Designing a minibinder against a YdhG-like protein

The target is a YdhG-like domain-containing protein from Burkholderiales.

Target sequence: MRRPLQSPALINAFYDSLRPEQRDTAQAMHKAIVSAAPLLRPEVKWGNLCFMNDGDNVMAIVLYKMHAHLQIFNGVQLVSEFPELDGAGKGMRHIKIRYRQPVNDQLVRELTLACLQAWGRSSPRWG

Starting binder sequence: STRAQIREITDAIQEVDRQLAQIAERMKRADADLVELGRQRRASRRIRAVLMRYLRGKLRELAAQ

Here is the predicted structure of the unmutated complex.
Amino acid sequence: MRRPLQSPALINAFYDSLRPEQRDTAQAMHKAIVSAAPLLRPEVKWGNLCFMNDGDNVMAIVLYKMHAHLQIFNGVQLVSEFPELDGAGKGMRHIKIRYRQPVNDQLVRELTLACLQAWGRSSPRWG
Amino acid sequence: STRAQIREITDAIQEVDRQLAQIAERMKRADADLVELGRQRRASRRIRAVLMRYLRGKLRELAAQ
């Protein structure tokens, strides 16, 4: 059985908790992610909007005061293909998106597809 | 229905409370990333405040029916 779905009220409250410029940026990223990967499931976790593949964190939208991050949990696997990726951790990488600037939706879609392809190569479940 | 909406909101509050407890436990363990835990706590508290506003509104709506 799959994990229980989060209450729809939680995602609504996440967006209502944001400043307007934060909300605009997060909604643009959310739309782009879903358009590329409609099977990813959004969940609110620790104040962030996470995109789940059957219980695994794939990506997250994280809002800071002056900018947002699109975090990619296996992003280290993508750095050679995407020089925009930043970060120094063991696996996670991100792109920084400033509020009140257009979100590069093509880049977000490309990153979404690339990270799912990398999940397919690395996951024992994917075989 | 208003009652179904109240259940959705209370479920969401419970989930946020579980997540706030997780943040508190990580902070108690003196996690080295205290700046990030603080950000997560503030964001989760803002979400909870919104859910509480929804709940109060729906309870007033229910009482008027």
């Amino acid at each position: 059985m799959r994990r229980p779905l989060q209450s729809p009220a939680l995602i609504n409250a996440f967006y209502d908790s944001l400043r307007p410029e934060q909300r605009d940026t997060a909604q643009a990223m959310h739309k782009a992610i879903v358009s590329a990967a409609p099977l990813l499931r959004p969940e609110v976790k620790w104040g962030n909007l996470c995109f789940m593949n059957d219980g695994d964190n794939v990506m997250a939208i994280v809002l800071y005061k002056m900018h947002a991050h699109l975090q990619i949990f296996n992003g280290v696997q993508l750095v050679s293909e995407f020089p925009e990726l930043d970060g120094a951790g063991k696996g996670m990488r991100h792109i920084k998106i400033r509020y009140r600037q257009p979100v590069n939706d093509q880049l977000v879609r490309e990153l979404t597809l690339a990270c799912l392809q990398a999940w397919g190569r690395s996951s024992p479940r994917w075989g | 229905s208003t009652r179904a909406q109240i259940r959705e909101i209370t479920d969401a509050i419970q989930e946020v409370d579980r997540q706030l407890a997780q943040i508190a436990e990580r902070m108690k363990r003196a996690d080295a990333d205290l700046v990030e835990l603080g950000r997560q706590r503030r964001a989760s508290r803002r979400i909870r405040a919104v859910l509480m506003r929804y709940l109060r509104g729906k309870l007033r709506e229910l009482a008027a029916q």

All structures here are computer models, and the binding outcomes are predicted from them rather than measured.

What happens when the starting binder, the first baseline, has tyrosine in place of Ile47 and valine in place of Leu51? It ranks far worse. These second-helix residues originally cover a nonpolar patch, Ile47 meeting target Ala13, Phe14 and Gly47, and Leu51 meeting target Ala9 and Ala13. The variant cannot be placed confidently on the target. Tyrosine may crowd the patch and valine may leave a gap, but this trial cannot separate their effects.

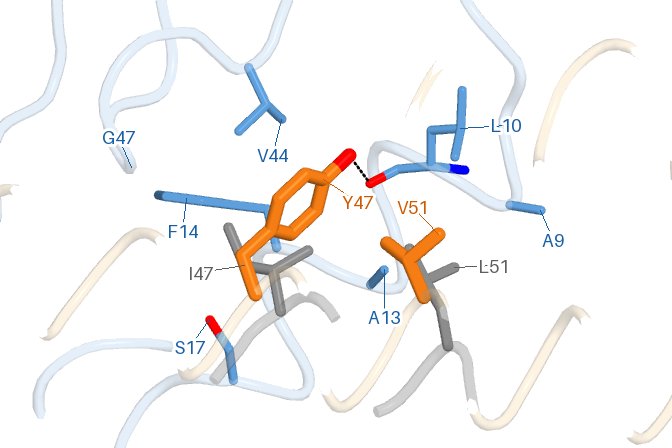
Tyrosine in place of Ile47 and valine in place of Leu51, with old side chains gray, new ones orange, and target residues, including Ala9, Ala13 and Phe14, blue. Only one of the repeated predictions is pictured each time, with dashes for its possible hydrogen bonds; the text counts only contacts that most of the models share.

Does glycine in place of Ala24, in the binder's first helix, make a difference? Predicted affinity decreases, and the baseline stays. Neither residue keeps any contact with the target, so the likely cause lies within the binder: alanine favors a helix, while flexible glycine tends to loosen one.

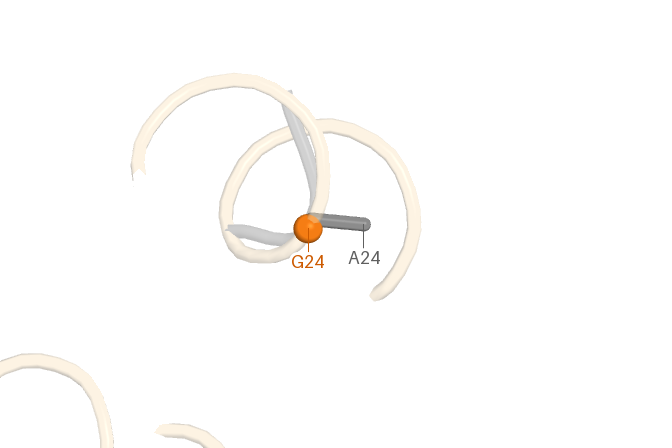
Glycine in place of Ala24, with no target residue near enough to draw.

How does the binder fare with tryptophan in place of Tyr54, in its second helix? It ranks better and becomes the baseline. Tyrosine hydrogen-bonds to target Asp16 and the backbone of Asn12, and rests against Ala13. Tryptophan gives up those bonds but lies against all three residues, while binder Arg53 gains a salt bridge to target Asp16. The broader ring and the new charge pair may together outweigh the lost bonds.

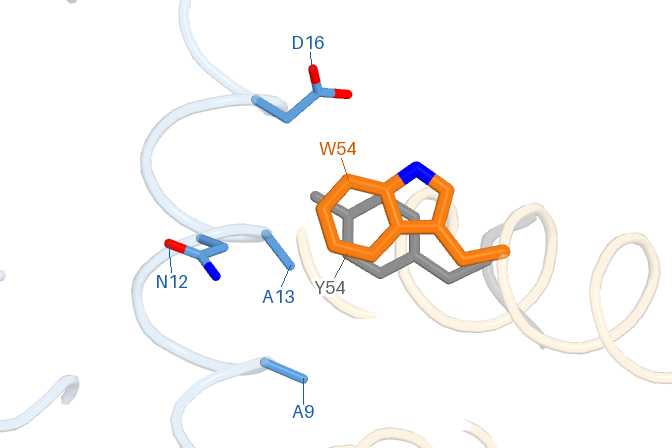
Tryptophan in place of Tyr54, beside target Ala9, Asn12, Ala13 and Asp16.

What follows from glycine in place of Leu51 in the binder? Predicted affinity decreases sharply, so leucine stays. Where leucine covers target Ala9 and Ala13, glycine has no side chain to offer, and the model finds no reliable binding arrangement. Lost nonpolar contact and a looser helix could both contribute.

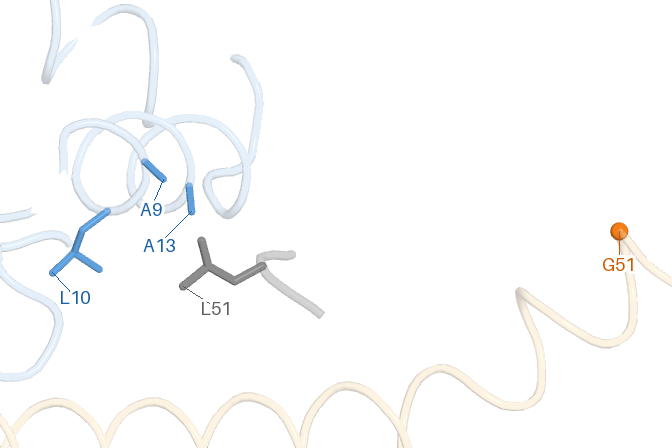
Glycine in place of Leu51, overlaid on the baseline pose near target Ala9, Leu10 and Ala13.

And what about tyrosine in place of Leu51? This variant also ranks far worse and is dropped, its position on the target uncertain. A rigid ring with a polar tip may fit poorly against target Ala9 and Ala13. Together with the glycine trial, this suggests that the site prefers a medium-sized aliphatic side chain.

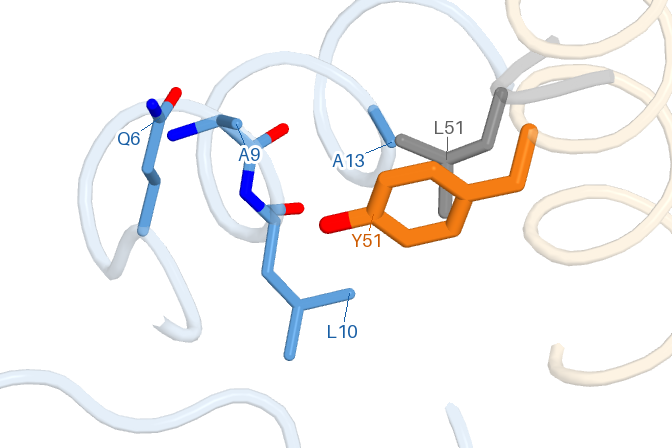
Tyrosine in place of Leu51, beside target Gln6, Ala9, Leu10 and Ala13.

Does arginine in place of Ala49, in the binder's second helix, change the ranking? The design ranks better, and Arg49 joins Trp54 in the baseline. Neither alanine nor arginine steadily touches the target here, so contacts do not explain the gain. Arginine may simply suit this part of the binder's own surface.

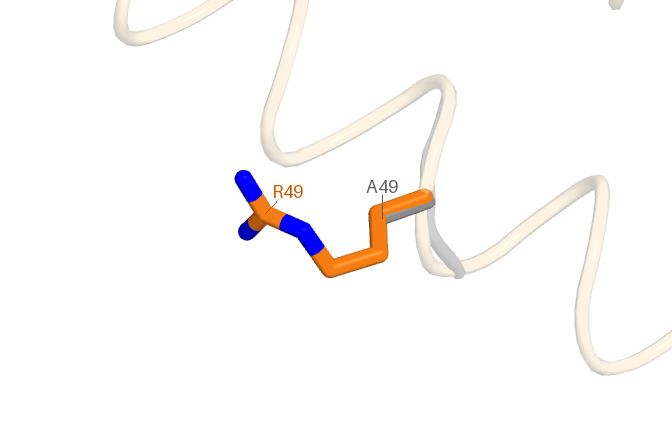
Arginine in place of Ala49, with no target residue near enough to draw.

On this updated baseline, what does glycine in place of Ala24 do? It is again expected to hurt, and alanine stays. This binder position has no lasting target contact before or after, so a weakened first helix remains a plausible explanation.

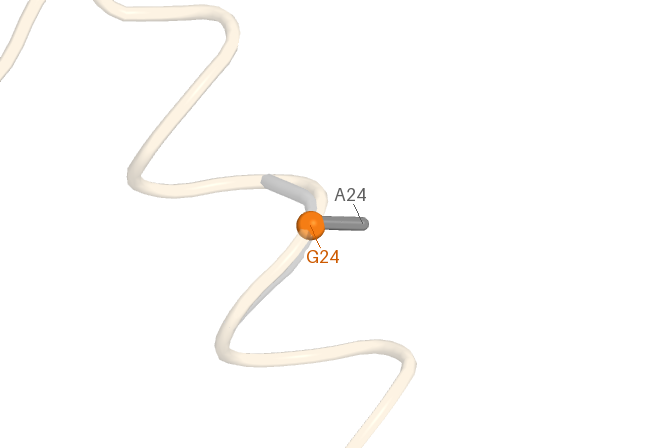
Glycine in place of Ala24, with the target too distant to appear.

How does phenylalanine in place of Glu15, in the binder's first helix, compare? It ranks far worse and is set aside. Both side chains touch target Leu10, but the surroundings shift. Binder Ala12 loses target Ala9, binder Gln19 loses its hydrogen bond to the backbone of target Val44, and binder Glu8 rearranges its bonding around target Ser7 and Ala9. Although phenylalanine seems a natural partner for leucine, its bulk may disturb how the helix sits.

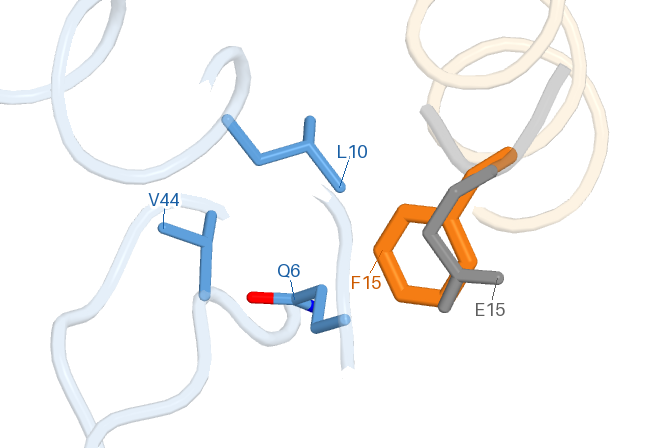
Phenylalanine in place of Glu15, beside target Gln6, Leu10 and Val44.

What if the binder has serine in place of Asp11 and lysine in place of Ser44, one in each helix? Predicted affinity decreases greatly, and neither is kept. In the baseline, Asp11 only grazes target Ser7, while Ser44 hydrogen-bonds to the backbone of target Gly47. The variant yields no dependable complex. A long, charged lysine may not fit so close to that loop, though the substitution at position 11 could share the blame.

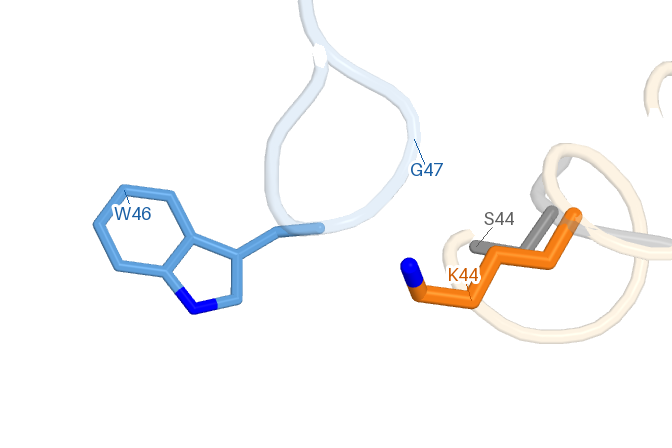
Lysine in place of Ser44, beside target Trp46 and Gly47.

What comes of threonine in place of Ser44 together with tyrosine in place of Trp54? The pair ranks better, and both enter the baseline. Threonine preserves the hydrogen bond to the backbone of target Gly47 while adding a methyl group. Tyrosine restores the bonds to target Asp16 and the Asn12 backbone. Elsewhere, binder Arg26 comes against target Trp46, and binder Arg53 loses its salt bridge. Since tryptophan ranks above tyrosine in the earlier trial, it is tempting to credit threonine, but no variant tests it alone.

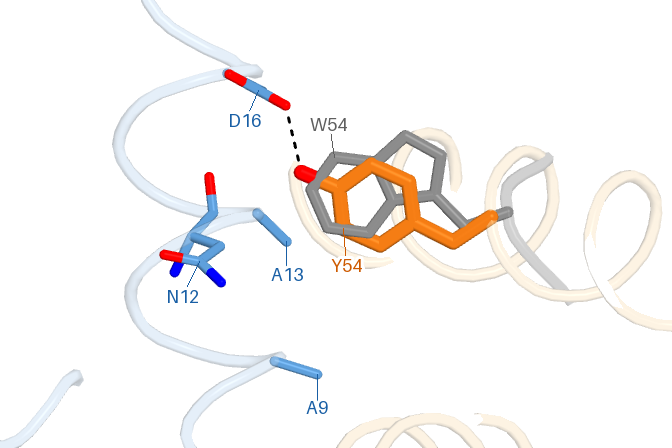
Tyrosine in place of Trp54, beside target Ala9, Asn12, Ala13 and Asp16.

Is phenylalanine in place of Arg39, in the binder's second helix, expected to help or hurt? It is expected to hurt, so arginine remains. Arginine hydrogen-bonds to target Asn48 and lies along Tyr64, whereas phenylalanine meets target Val62, Leu63 and Tyr64. Binder Glu36 gains a hydrogen bond to target Tyr64, but binder Arg26 leaves target Trp46. The new contacts apparently fail to repay the loss of the polar bond and the tryptophan contact.

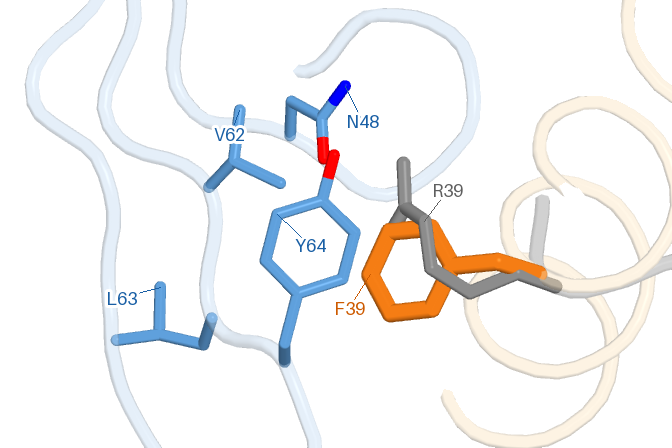
Phenylalanine in place of Arg39, beside target Asn48, Val62, Leu63 and Tyr64.

With Thr44 and Tyr54 now in the binder, how does glycine in place of Ala24 fare? This time it ranks far worse, and it is again discarded. Alanine still has no steady partner on the target, yet without it the model cannot settle on a placement for the binder. A residue outside the interface may matter by holding the contacting helix in shape.

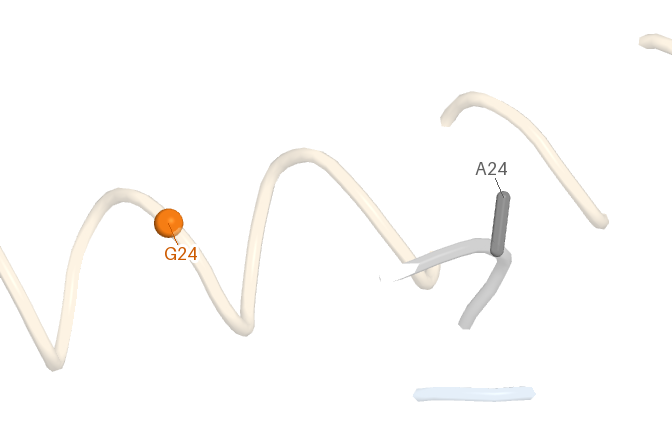
Glycine in place of Ala24, overlaid on the baseline pose with no target residue in range.

What is the effect of arginine in place of Glu8 and arginine in place of Ile47? The binder ranks far worse, leaving the baseline unchanged. Beforehand, Glu8 bonds through its backbone to target Ser7 and touches Pro8, while Ile47 sits against target Ala13 and Phe14. Afterward, no convincing complex emerges. Burying a charge at position 47 is probably costly, but the charge reversal at position 8 may also contribute.

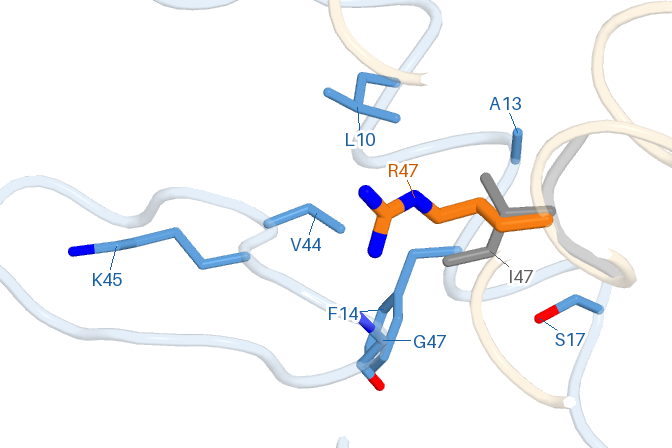
Arginine in place of Ile47, overlaid on the baseline pose near target residues including Ala13, Phe14 and Gly47.

How does the binder respond to glutamate in place of Val50 and glutamate in place of Tyr54? Predicted affinity decreases steeply, and both are dropped. Glu50 keeps valine's contacts with target Ala13, Asp16 and Ser17, but brings a negative charge close to Asp16. Glu54 keeps none of tyrosine's contacts. Binder Glu8 and Gln22 also lose their packing against target Pro8 and Trp46, respectively. Charge repulsion and the missing ring are both plausible causes.

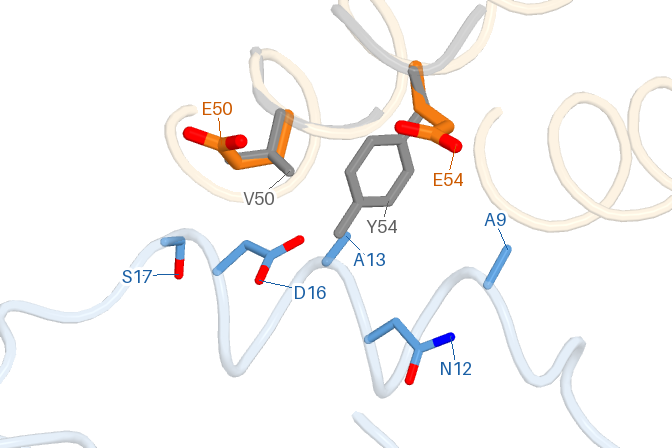
Glutamate in place of both Val50 and Tyr54, near target residues including Asn12, Ala13, Asp16 and Ser17.

What does isoleucine in place of Thr10, in the binder's first helix, bring? Predicted affinity increases, making this the baseline. Neither residue holds a target contact, but binder Arg39 and Tyr54 gain hydrogen bonds to the backbones of target Leu63 and Ala13, respectively, while binder Gln22 loses its packing against target Trp46. The benefit seems indirect, perhaps because isoleucine suits a helix better than threonine does.

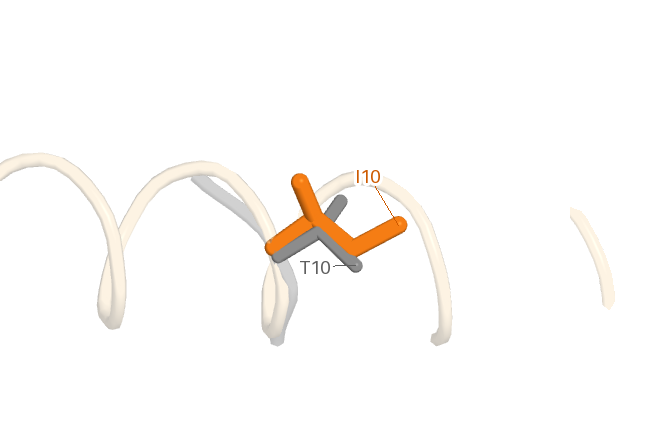
Isoleucine in place of Thr10, with no target residue near enough to draw.

Where does a binder with phenylalanine in place of Ile9 and serine in place of Arg46 rank? It ranks about the same, so the baseline stands. In the first helix, phenylalanine turns a glancing contact with target Ala9 into a fuller one. In the second, position 46 only brushes target Ser17 either way. Binder Ala12 loses target Ala9, and binder Glu8 trades target Pro8 for Ala9 and changes its bond to Ser7. The gains and losses may cancel.

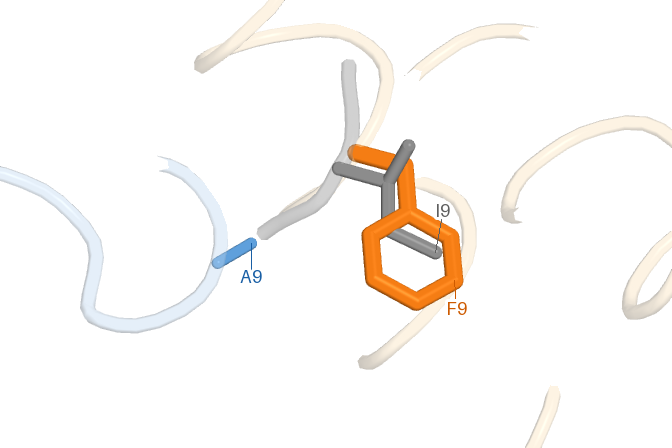
Phenylalanine in place of Ile9, beside target Ala9.

What happens with glycine in place of Gln19, in the binder's first helix? Predicted affinity is essentially unchanged, and glutamine stays. Glutamine hydrogen-bonds to the backbones of target Val44 and Trp46 and lies against Lys45 and Trp46, whereas glycine scarcely reaches Trp46. Binder Ala12 loses target Ala9, and binder Arg39 loses its bond to target Leu63. New contacts of binder Glu15 with target Gln6, and binder Ile47 with target Gly47, may compensate. A well-connected residue is not necessarily indispensable.

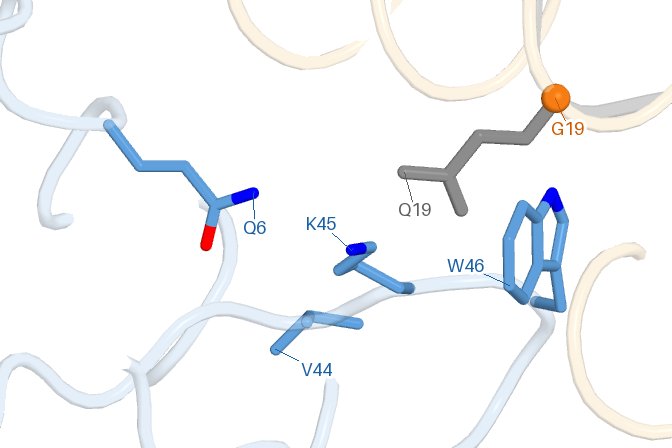
Glycine in place of Gln19, beside target Gln6, Val44, Lys45 and Trp46.

How does glutamate in place of Gln22, a turn farther along that helix, compare? It ranks about level with the baseline and is not adopted. Glutamine's hydrogen bond to target Trp46 gives way to a faint contact, which suggests that this bond adds little to predicted affinity.

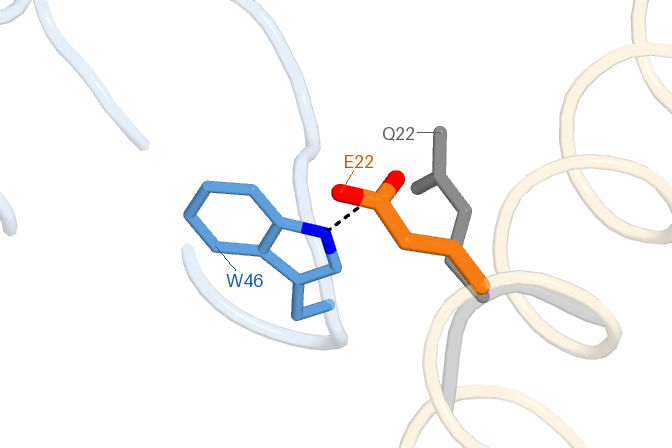
Glutamate in place of Gln22, beside target Trp46.

The best design overall has this sequence: STRAQIREIIDAIQEVDRQLAQIAERMKRADADLVELGRQRRATRRIRRVLMRYLRGKLRELAAQ

It carries isoleucine in place of Thr10, threonine in place of Ser44 and arginine in place of Ala49, with position 54 back at its original tyrosine. It ranks far better than the start, and its interface is modeled with confidence.

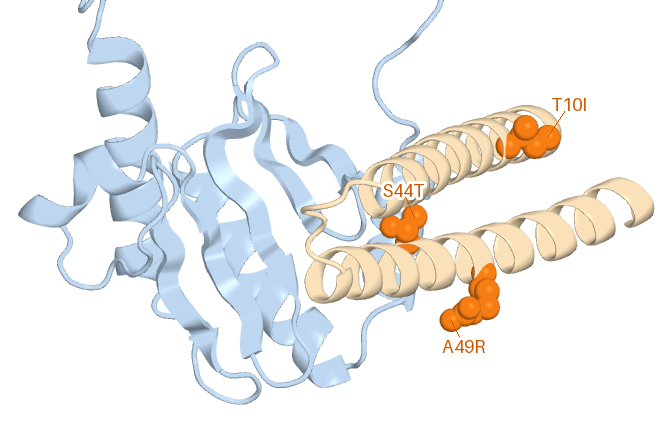
The whole final complex, with the target pale blue, the binder pale orange and the side chains that differ from the start as orange spheres.

The predictions favor a binder whose second helix lays aliphatic side chains, Ile47, Val50 and Leu51, around target Ala13, with an aromatic residue at position 54 beside target Asn12 and Asp16. The evidence is most direct for Leu51, since positions 47 and 50 change only in paired substitutions. They also favor a small hydroxyl-bearing side chain at binder position 44, bonded to the backbone of target Gly47, and arginine over phenylalanine at position 39, reaching target Asn48.

In the first helix, binder Glu8, Ala12 and Glu15 meet the target from Ser7 to Leu10. Binder Gln19, Gln22, Ile23 and Arg26 join Gln40 around target Trp46, though positions 19 and 22 each tolerate the substitution tried. Away from the interface, the predictions favor Ile10, Ala24 and Arg49 in the binder. They argue against glycine at binder position 24 or 51, a bulky ring at 15 or 51 and, less certainly, large or charged replacements at 44 and 47 and acidic side chains near target Asp16.